# Design review: a nanobody against plant ribosomal protein S9

The target is ribosomal protein S9 from Euphyllophyta, possibly a single domain of it. The binder is a nanobody (VHH), a single antibody domain that contacts its target mainly through three loops, CDR1 to CDR3. Both chains are numbered sequentially from their first residue, so the numbers do not follow an antibody scheme.

Target sequence: MAEKAVESVQCFGRKKTAVAVTHCKRGRGLIKINGCPIELVEPEILRFKAVEPILLLGRHRFAGVDMRIRVKGGGHTSQIYAIRQSIAKALVAFYQKYVDEQSKKDIKDVLAK

Starting binder sequence: QVQLQESGGGLVQAGGSLRLSCAASGTIFNINWEGWYRQAPGKERELVAGIDDDGEINYADSVKGRFTISRDNAKNTVYLQMNSLKPEDTAVYYCAVLVLLRGRRGVYDQYWGQGTQVTVSS

This is the structural model for those sequences.
């Protein structure tokens, strides 16, 4: 463990009573929701919906970060919304703080569509 | 290609213990996440325990305090120590791993074992 702080940000998403908190750090592209890798979320319908922002923004933008997502409250639909919001916010924040402003703007432009 | 072999399952009385092993063989680069899932008849597969390459461990609430996940990198083996077993723990237990493909940024392959039966009698 290096004595210097790992580059990281933390953001949250919310829908009704569902709250998702995403901790995003420099990493190798591992994204976990409540400890479960996003690739292995069950059932398949929820897995597809959770990965949509990653597919929309392109896997390459996530390849350099790890995300740990904690979600609680609400039902499945509200949780998915909160998760997707928190992922998007975290990526934007990470790029703004540790990458560059143009890359952040490109991400925000994709999300506005 | 990675192959996973689970072992250590069997029949045990309630309150007993079992240790599951998942040995990885084949072309192994970096295992970025390893975990145990279980599936009881008529139920959805659920995550029991996982450990990533940073050492972060996660457990299902139903097994916290009773199950311990660990790994032996020299043997490319992950273990699940199951103590204080209950009839509700009866299921087929599957080992799963995620491996980052070299040269393919952010792309993970997933590998699953064939499963090992754990039966806890009352």
């Amino acid at each position: 463990m290096a004595e210097k702080a790992v580059e990281s940000v933390q953001c949250f998403g919310r829908k009704k009573t569902a709250v998702a908190v995403t901790h995003c750090k420099r990493g190798r592209g591992l994204i976990k929701i409540n400890g479960c890798p996003i690739e292995l979320v069950e059932p398949e319908i929820l897995r597809f919906k959770a990965v949509e922002p990653i597919l929309l923004l392109g896997r390459h933008r996530f390849a350099g970060v790890d995300m740990r997502i904690r979600v609680k409250g609400g039902g499945h639909t509200s949780q998915i919304y909160a998760i997707r919001q928190s992922i998007a916010k975290a990526l934007v924040a990470f790029y703004q703080k540790y990458v560059d402003e143009q890359s952040k703007k490109d991400i925000k432009d994709v999300l506005a569509k | 290609q990675v192959q996973l072999q689970e072992s250590g399952g069997g029949l045990v009385q309630a309150g007993g213990s079992l240790r599951l092993s998942c040995a990885a063989s084949g072309t192994i680069f970096n295992i970025n996440w390893e975990g145990w899932y279980r599936q009881a008849p008529g139920k959805e597969r659920e995550l029991v325990a996982g450990i990533d390459d940073d050492g972060e461990i996660n457990y299902a609430d139903s097994v916290k305090g009773r199950f311990t996940i660990s790994r032996d990198n020299a043997k490319n083996t992950v273990y699940l120590q199951m103590n204080s077993l209950k009839p509700e723990d009866t299921a087929v237990y599957y080992c799963a791993v995620l491996v980052l493909l070299r040269g393919r940024r952010g792309v993970y392959d997933q590998y699953w074992g064939q499963g090992t039966q754990v039966t806890v009698s009352s």

Structures and changes in binding alike were computed by a model; none was measured.

## The site

In the starting model, the binder sat on a target surface with two characters. One part was basic: R28 in a loop, K32 and R68 on strands, and K25 nearby. Binder CDR2 faced it with acids. D52 paired with K32, D53 with R28, D54 with K25, and E56 with both K32 and R68. D54 also lay close to the target acid D66, a likely source of repulsion.

The other part was a mostly nonpolar loop containing L30, G35, C36, P37 and L40. Binder W33 (CDR1) and L98 (CDR3) packed there, with help from framework residues Y37 and L47. N58 at the end of CDR2 lay against G35, and Q110 in CDR3 against L40. Y108, also in CDR3, packed on G29 and L30 and hydrogen-bonded to the backbone of R28 and L30.

The starting design was the first incumbent. Each candidate below was built on the incumbent of its moment.

## L100R

L100 sits in CDR3, where its side chain only grazed target R28. The edit replaced a nonpolar side chain with a long, positively charged one.

In silico, L100R should not alter affinity for the target, so the incumbent stayed. R100 hydrogen-bonded to the backbone of target R28, and binder Y37 gained a similar bond to the backbone of L40. Against that, W33 lost its packing on L30 and E56 its packing on R68. These gains and losses may roughly have cancelled.

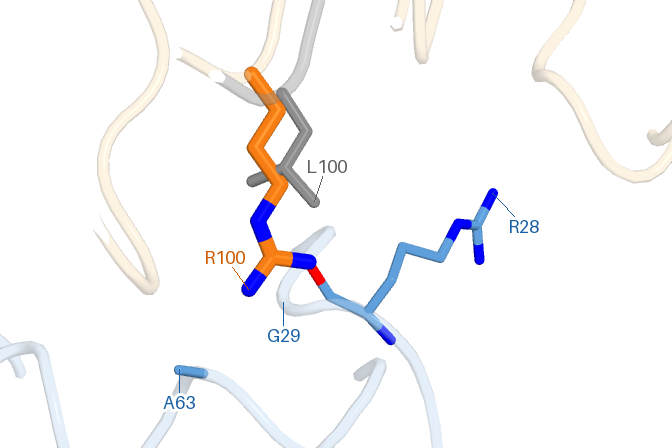
Close-up of L100R, with the old side chain in gray, the new one in orange and target residues R28, G29 and A63 in blue. Here and below, any dashes link polar atoms that lie close in one sampled model; the text goes by what most predictions agree on, which may be fewer bonds.

## E56D/Q110E

E56, in CDR2, held salt bridges to target K32 and R68 and also packed on R68. Q110, in CDR3, packed on L40. The first edit shortened an acid; the second turned a neutral amide into an acid.

Relative to the incumbent, E56D/Q110E was predicted to bind about the same, and it was not carried forward. D56 kept both salt bridges but lost the packing on R68, while E110 still lay against L40. Retaining the negative charge at position 56 probably mattered more than the side chain's length.

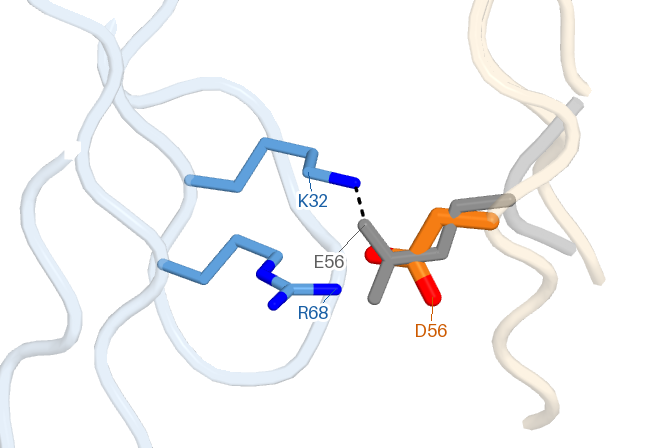
Close-up of E56D beside target residues K32 and R68.

## N30Y/E56S

N30, in CDR1, had only marginal contact with target R28. E56 was again the residue bridging K32 and R68. This candidate put an aromatic ring at position 30 and a small, neutral hydroxyl side chain at 56.

Given N30Y/E56S, the model would expect binding that is greatly diminished. The incumbent stayed. The model settled on no reliable placement for this binder, so there are no new contacts to interpret. Serine cannot form E56's salt bridges, which may explain the drop, but the pair alone could not show which edit was responsible.

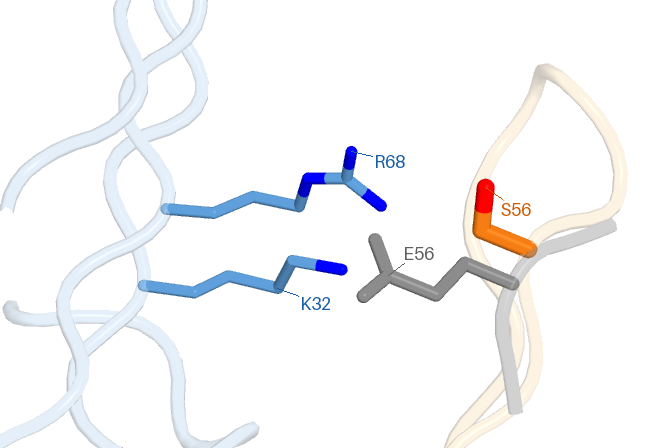
Close-up of E56S beside target residues K32 and R68.

## N32Y/N58L

N32, in CDR1, lay at the edge of target R28 and L30. N58 packed on G35. One edit introduced a large aromatic ring, the other a branched nonpolar side chain.

With N32Y/N58L, modelled binding came out weaker than for the incumbent, which was kept. Y32 still made only slight contact with R28, while L58 packed on both G35 and C36. Y37 gained contacts with L40 and E42, and E56 added a salt bridge to R70. However, W33 lost L30, and D54 lost its salt bridge to K25 as it moved away from D66. The lost contacts may have outweighed the gains, but the two edits cannot be separated.

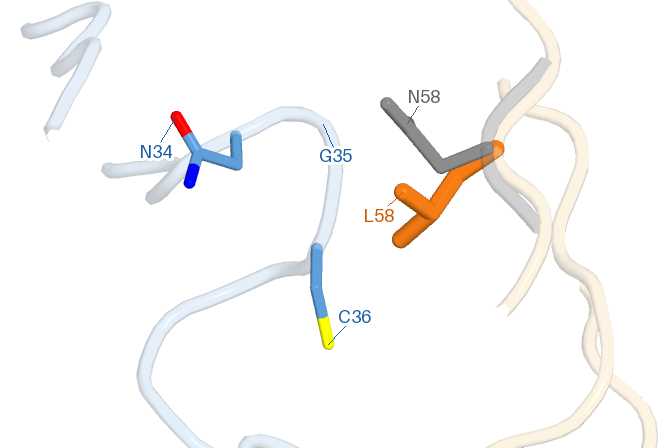
Close-up of N58L beside target residues N34, G35 and C36, with the old binder laid onto the new pose.

## N30Y

Here the CDR1 edit at position 30 was made alone. As before, N30 did little more than graze target R28.

In silico, N30Y should not alter affinity for the target, and the incumbent stayed. Y30 packed on R28, but binder D53 now lay close to the like-charged D66, which may have offset the benefit. Since tyrosine was tolerated by itself, the sharp drop seen with N30Y/E56S more likely came from E56S, or from the two edits together.

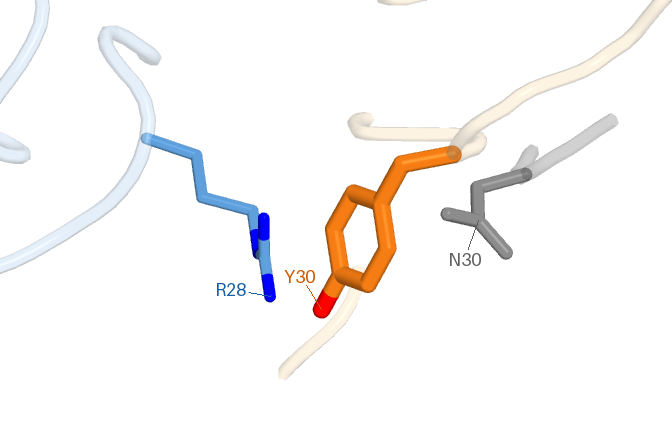
Close-up of N30Y beside target residue R28.

## N32T

N32, which lay at the margin of R28 and L30, was changed to threonine, a smaller side chain that is still polar.

Relative to the incumbent, N32T probably binds the same, according to the model. It was not adopted. T32 kept the same faint contacts, and L100 now packed on R28. A small polar swap at the rim of the interface would be expected to change little.

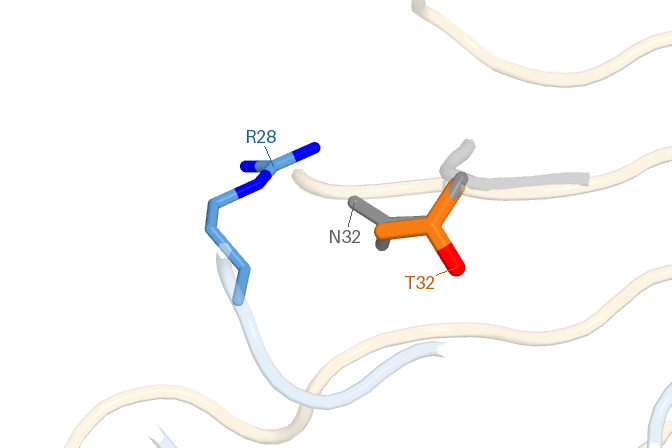
Close-up of N32T beside target residue R28.

## E56D

This candidate isolated the shorter acid at position 56, where E56 bridged K32 and R68 and packed on R68.

Given E56D, the model would expect binding that is essentially unaltered, so the incumbent remained. D56 held both salt bridges and gave up only the packing on R68. This agrees with the earlier pair: either acid appears able to serve these two basic target residues.

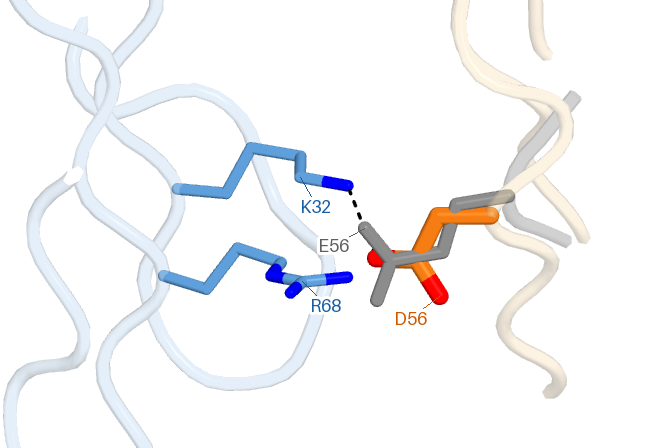
Close-up of E56D, made alone, beside target residues K32 and R68.

## D53S/R105L

D53, in CDR2, formed a salt bridge with target R28. R105, in CDR3, lightly touched H60 and A63. The edits removed one negative and one positive charge from the binder.

With D53S/R105L, predicted binding came out about equal to the incumbent's, and the incumbent was kept. S53 just reached R28 without a salt bridge, and L105 kept only slight contact with A63. The lost salt bridge may have been worth little in this setting, or the R105L edit may have masked its cost.

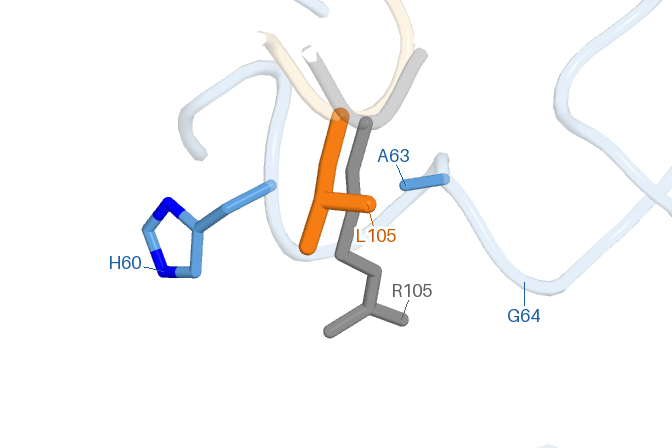
Close-up of R105L beside target residues H60, A63 and G64.

## L100R/Q110S

L100 had its slight contact with R28, and Q110 packed on L40. This candidate combined the arginine seen earlier with a smaller polar residue at 110.

In silico, L100R/Q110S should raise affinity for the target, and it became the new incumbent. The contacts do not explain why. R100 had no lasting contact with the target and S110 only brushed L40. Y37 gained a hydrogen bond to the L40 backbone, but W33 lost L30, E56 lost its packing on R68, and Y108 lost its bond to the L30 backbone. Because L100R alone was neutral, the gain seems to depend on Q110S, alone or in combination.

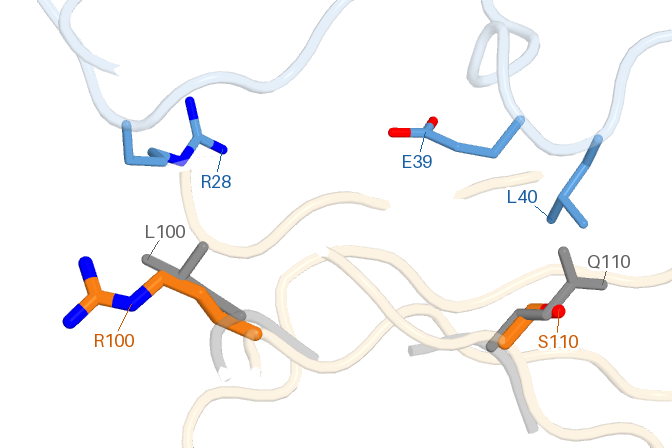
Close-up of Q110S and L100R beside target residues R28, E39 and L40.

## D53P/S110N

D53 still bridged target R28, and the newly adopted S110 lightly touched L40. The edits placed a rigid, uncharged proline in CDR2 and a larger amide in CDR3.

Relative to the incumbent, D53P/S110N is predicted to bind worse, so it was set aside. P53 made only slight contact with R28. N110 packed on L40, while L98 lost its own packing there, and framework R45 gained a salt bridge to target E42. Losing the D53 charge may have contributed, but D53S/R105L was neutral, and neither edit here was tested alone.

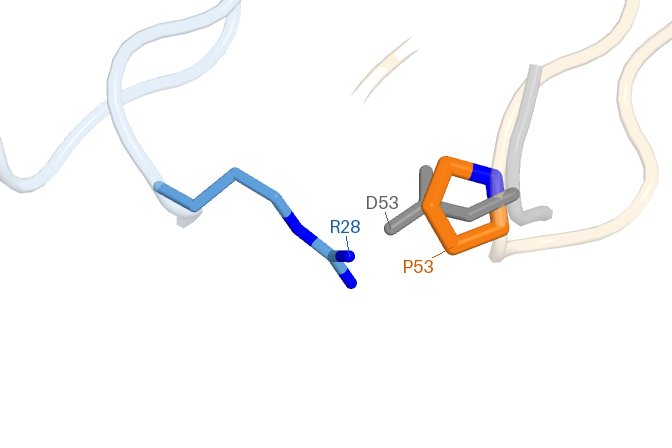
Close-up of D53P beside target residue R28.

## D52E/L98R

In the incumbent, D52 bridged both R28 and K32, while L98 packed on P37, E39 and L40. One edit lengthened an acid; the other replaced a nonpolar side chain with a charged one.

Given D52E/L98R, the model would expect binding that is diminished, and the incumbent stayed. E52 bridged R28, K32 and R68. R98 formed a salt bridge with E39 and a hydrogen bond to the G29 backbone, but no longer packed on P37 or L40. D54 lost its salt bridges to K25 and R28. Replacing L98's nonpolar contacts may have cost more than the new polar ones returned, though the edits were not separated.

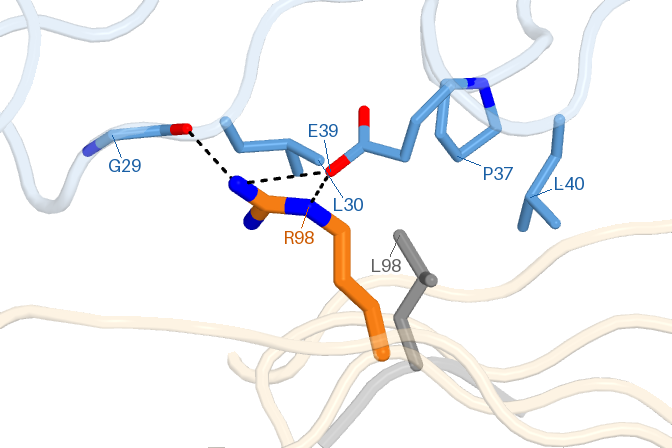
Close-up of L98R beside target residues G29, L30, P37, E39 and L40.

## N58K/L98K

N58 packed on G35, and L98 on P37, E39 and L40. Both positions received lysine.

With N58K/L98K, computed binding came out far weaker than for the incumbent, which was retained. The model gave no dependable pose, so the contacts of the lysines are unknown. Two added positive charges probably suit a site rich in arginine and lysine poorly, but the share of each edit remains open.

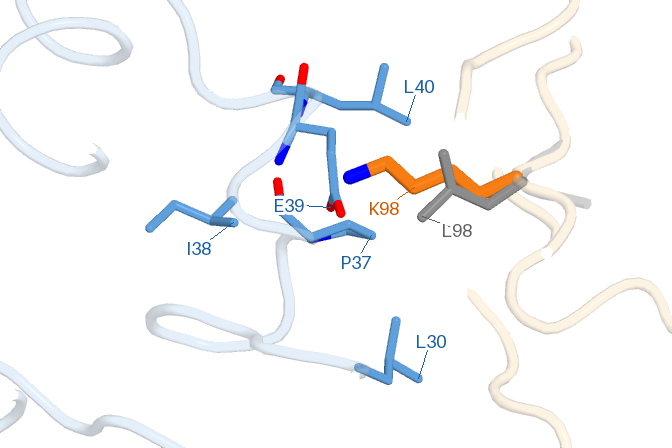
Close-up of L98K beside target residues L30, P37, I38, E39 and L40, with the variant laid onto the earlier design's pose.

## D52N

D52, bridging target R28 and K32, was changed to asparagine, which is similar in size but carries no charge.

In silico, D52N should lower affinity for the target, and the incumbent was kept. The binder adopted a different pose, in which N52 hydrogen-bonded to the backbone of target L56. An uncharged amide cannot replace D52's salt bridges, which may be part of what held the original pose in place.

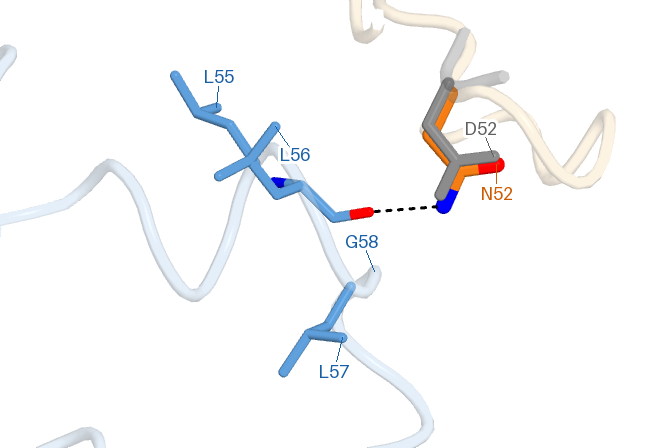
Close-up of D52N beside target residues L55, L56, L57 and G58, with the old binder laid onto the new pose.

## V97I

V97, in CDR3, had no lasting contact with the target. Isoleucine is slightly larger and equally nonpolar.

Relative to the incumbent, V97I was predicted to bind about the same, and it was not adopted. I97 made no lasting contact either, so a small change in bulk had little at the interface to act on.

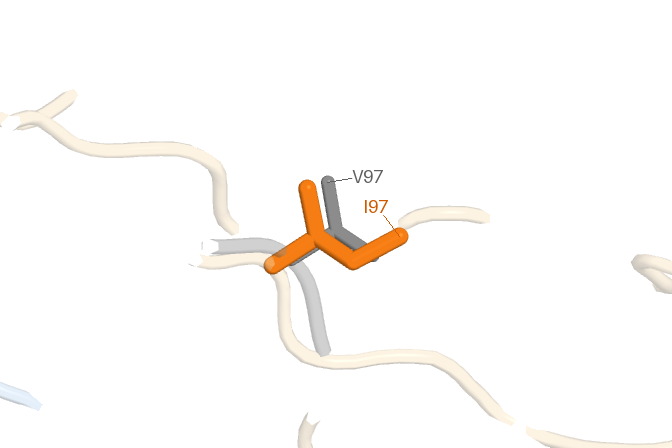
Close-up of V97I, with no target residue close enough to be drawn.

## N58E/R105I

N58 packed on G35, and R105 now packed on A63. The edits placed an acid at the end of CDR2 and a nonpolar residue in CDR3.

Given N58E/R105I, the model would expect binding that is largely unaltered, so the incumbent stayed. E58 packed on N34 and G35 and bridged R70, I105 kept the packing on A63, and R100 hydrogen-bonded to the R28 backbone while packing on that residue. These added contacts brought no predicted gain, and the contacts do not show why.

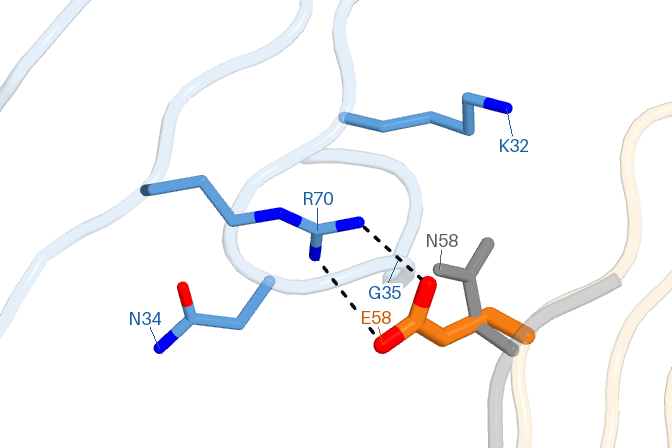
Close-up of N58E beside target residues K32, N34, G35 and R70.

## R105P

R105, packed on A63, was replaced by proline, a compact residue without charge.

With R105P, modelled binding came out about equal to the incumbent's, and the edit was not kept. P105 made only slight contact with A63. Alanine offers no charge for an arginine to pair with, so losing the charge here may cost little.

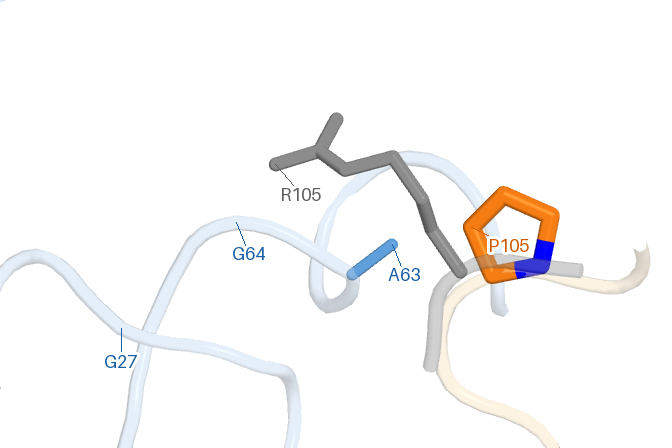
Close-up of R105P beside target residues G27, A63 and G64.

## N30Y/V107H

In this incumbent, neither N30 nor V107, a CDR3 residue, had a lasting contact with the target. Both edits introduced aromatic side chains.

In silico, N30Y/V107H should raise affinity for the target, and it replaced the incumbent. H107 packed on target R59, whereas Y30 found no stable partner. S110 now packed on L40, while Y37 lost its packing there and D54 its salt bridge to K25. The aromatic contact with R59 is a plausible source of the gain, especially as N30Y alone had been neutral on the starting design, but V107H was never isolated.

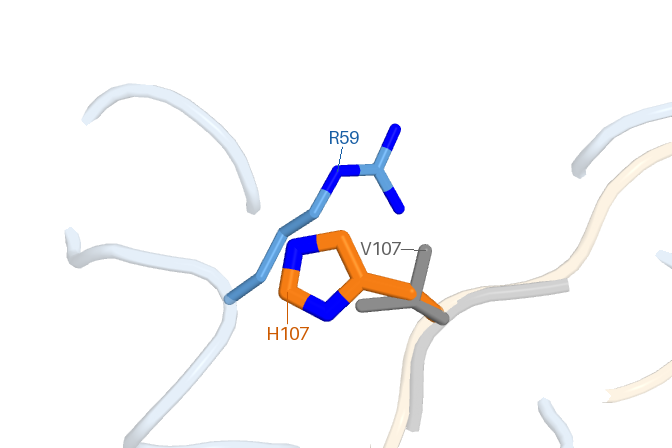
Close-up of V107H beside target residue R59.

## N58V

N58 still packed on G35. Valine is similar in size but nonpolar.

Relative to the incumbent, N58V probably binds better, by the model's estimate, and it was carried forward. V58 kept the packing on G35, D53 now packed on R28, and A96 packed on L40. As a single edit, this result belongs to position 58. A compact nonpolar side chain probably suits the surface around G35 better than an amide.

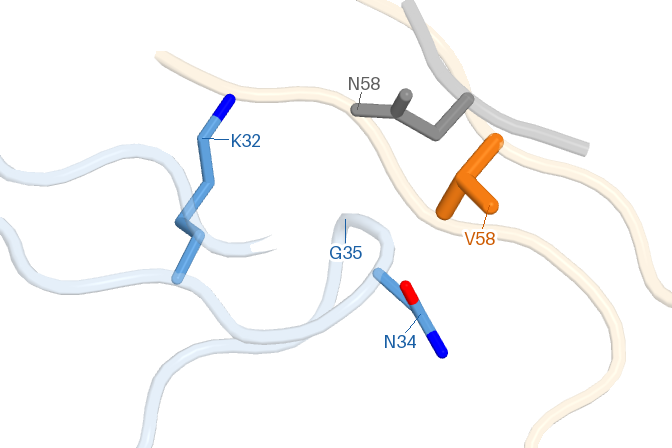
Close-up of N58V beside target residues K32, N34 and G35.

## V97I, revisited

The isoleucine edit was made again on the updated incumbent, where V97 had slight contact with L40.

Given V97I, the model would expect binding that is unaltered, and the incumbent stood. I97 touched L40 just as lightly, so the added bulk apparently found no new use.

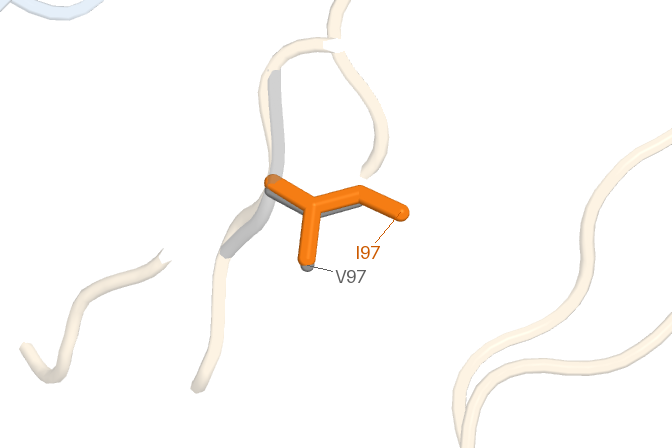
Close-up of V97I on the later incumbent, with no target residue close enough to be drawn.

## The final design

The overall best was the starting nanobody carrying N30Y/N58V/L100R/V107H/Q110S. It was predicted to bind far better than the start, with a confidently modelled interface.

Final binder sequence: QVQLQESGGGLVQAGGSLRLSCAASGTIFYINWEGWYRQAPGKERELVAGIDDDGEIVYADSVKGRFTISRDNAKNTVYLQMNSLKPEDTAVYYCAVLVRLRGRRGHYDSYWGQGTQVTVSS

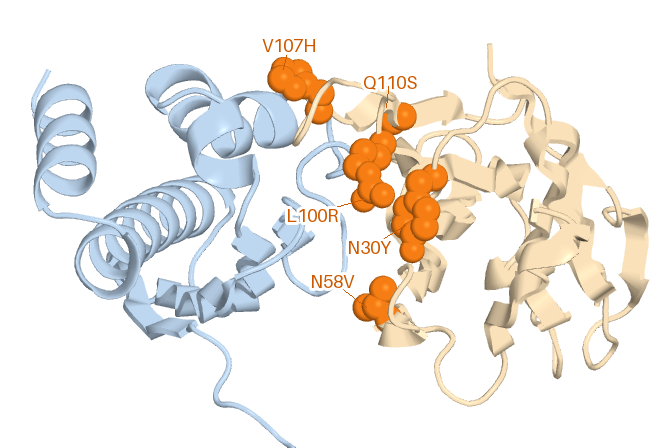
The whole final complex, with the target in pale blue, the binder in pale orange and the side chains that differ from the start shown as orange spheres.

## What this target wants from a binder

The predictions favor an acidic CDR2 against the target's basic patch. In the final model, D52 bridged R28 and K32, D53 and D54 bridged R28, and E56 bridged K32 and R68. D52 has the clearest support, since removing its charge alone weakened predicted binding and shifted the pose. Position 56 accepted either acid, while serine appeared only in a pair that fared far worse. Position 53 is less certain: serine was tolerated in one pair, and proline appeared in a weaker one. D54 was never edited.

The loop around P37 and L40 favors nonpolar and aromatic side chains, supplied by W33 and L98. Arginine and lysine at 98 both appeared in weaker candidates, though always with a second edit. At 58, valine was favored on its own. Glutamate was neutral in its pair, and leucine and lysine appeared in pairs that did worse, so not every nonpolar residue can be assumed to work there.

In CDR3, histidine at 107 looks promising against R59, and serine at 110 looks better than the original glutamine, but both gains came in pairs. Positions 97 and 105 tolerated the changes tried and seem poor places to look for large gains. The main things to avoid are losing the acid at 52 and adding positive charge where the binder meets R28, K32 and R68. A new contact is also weak evidence by itself, as several candidates gained salt bridges without any predicted improvement.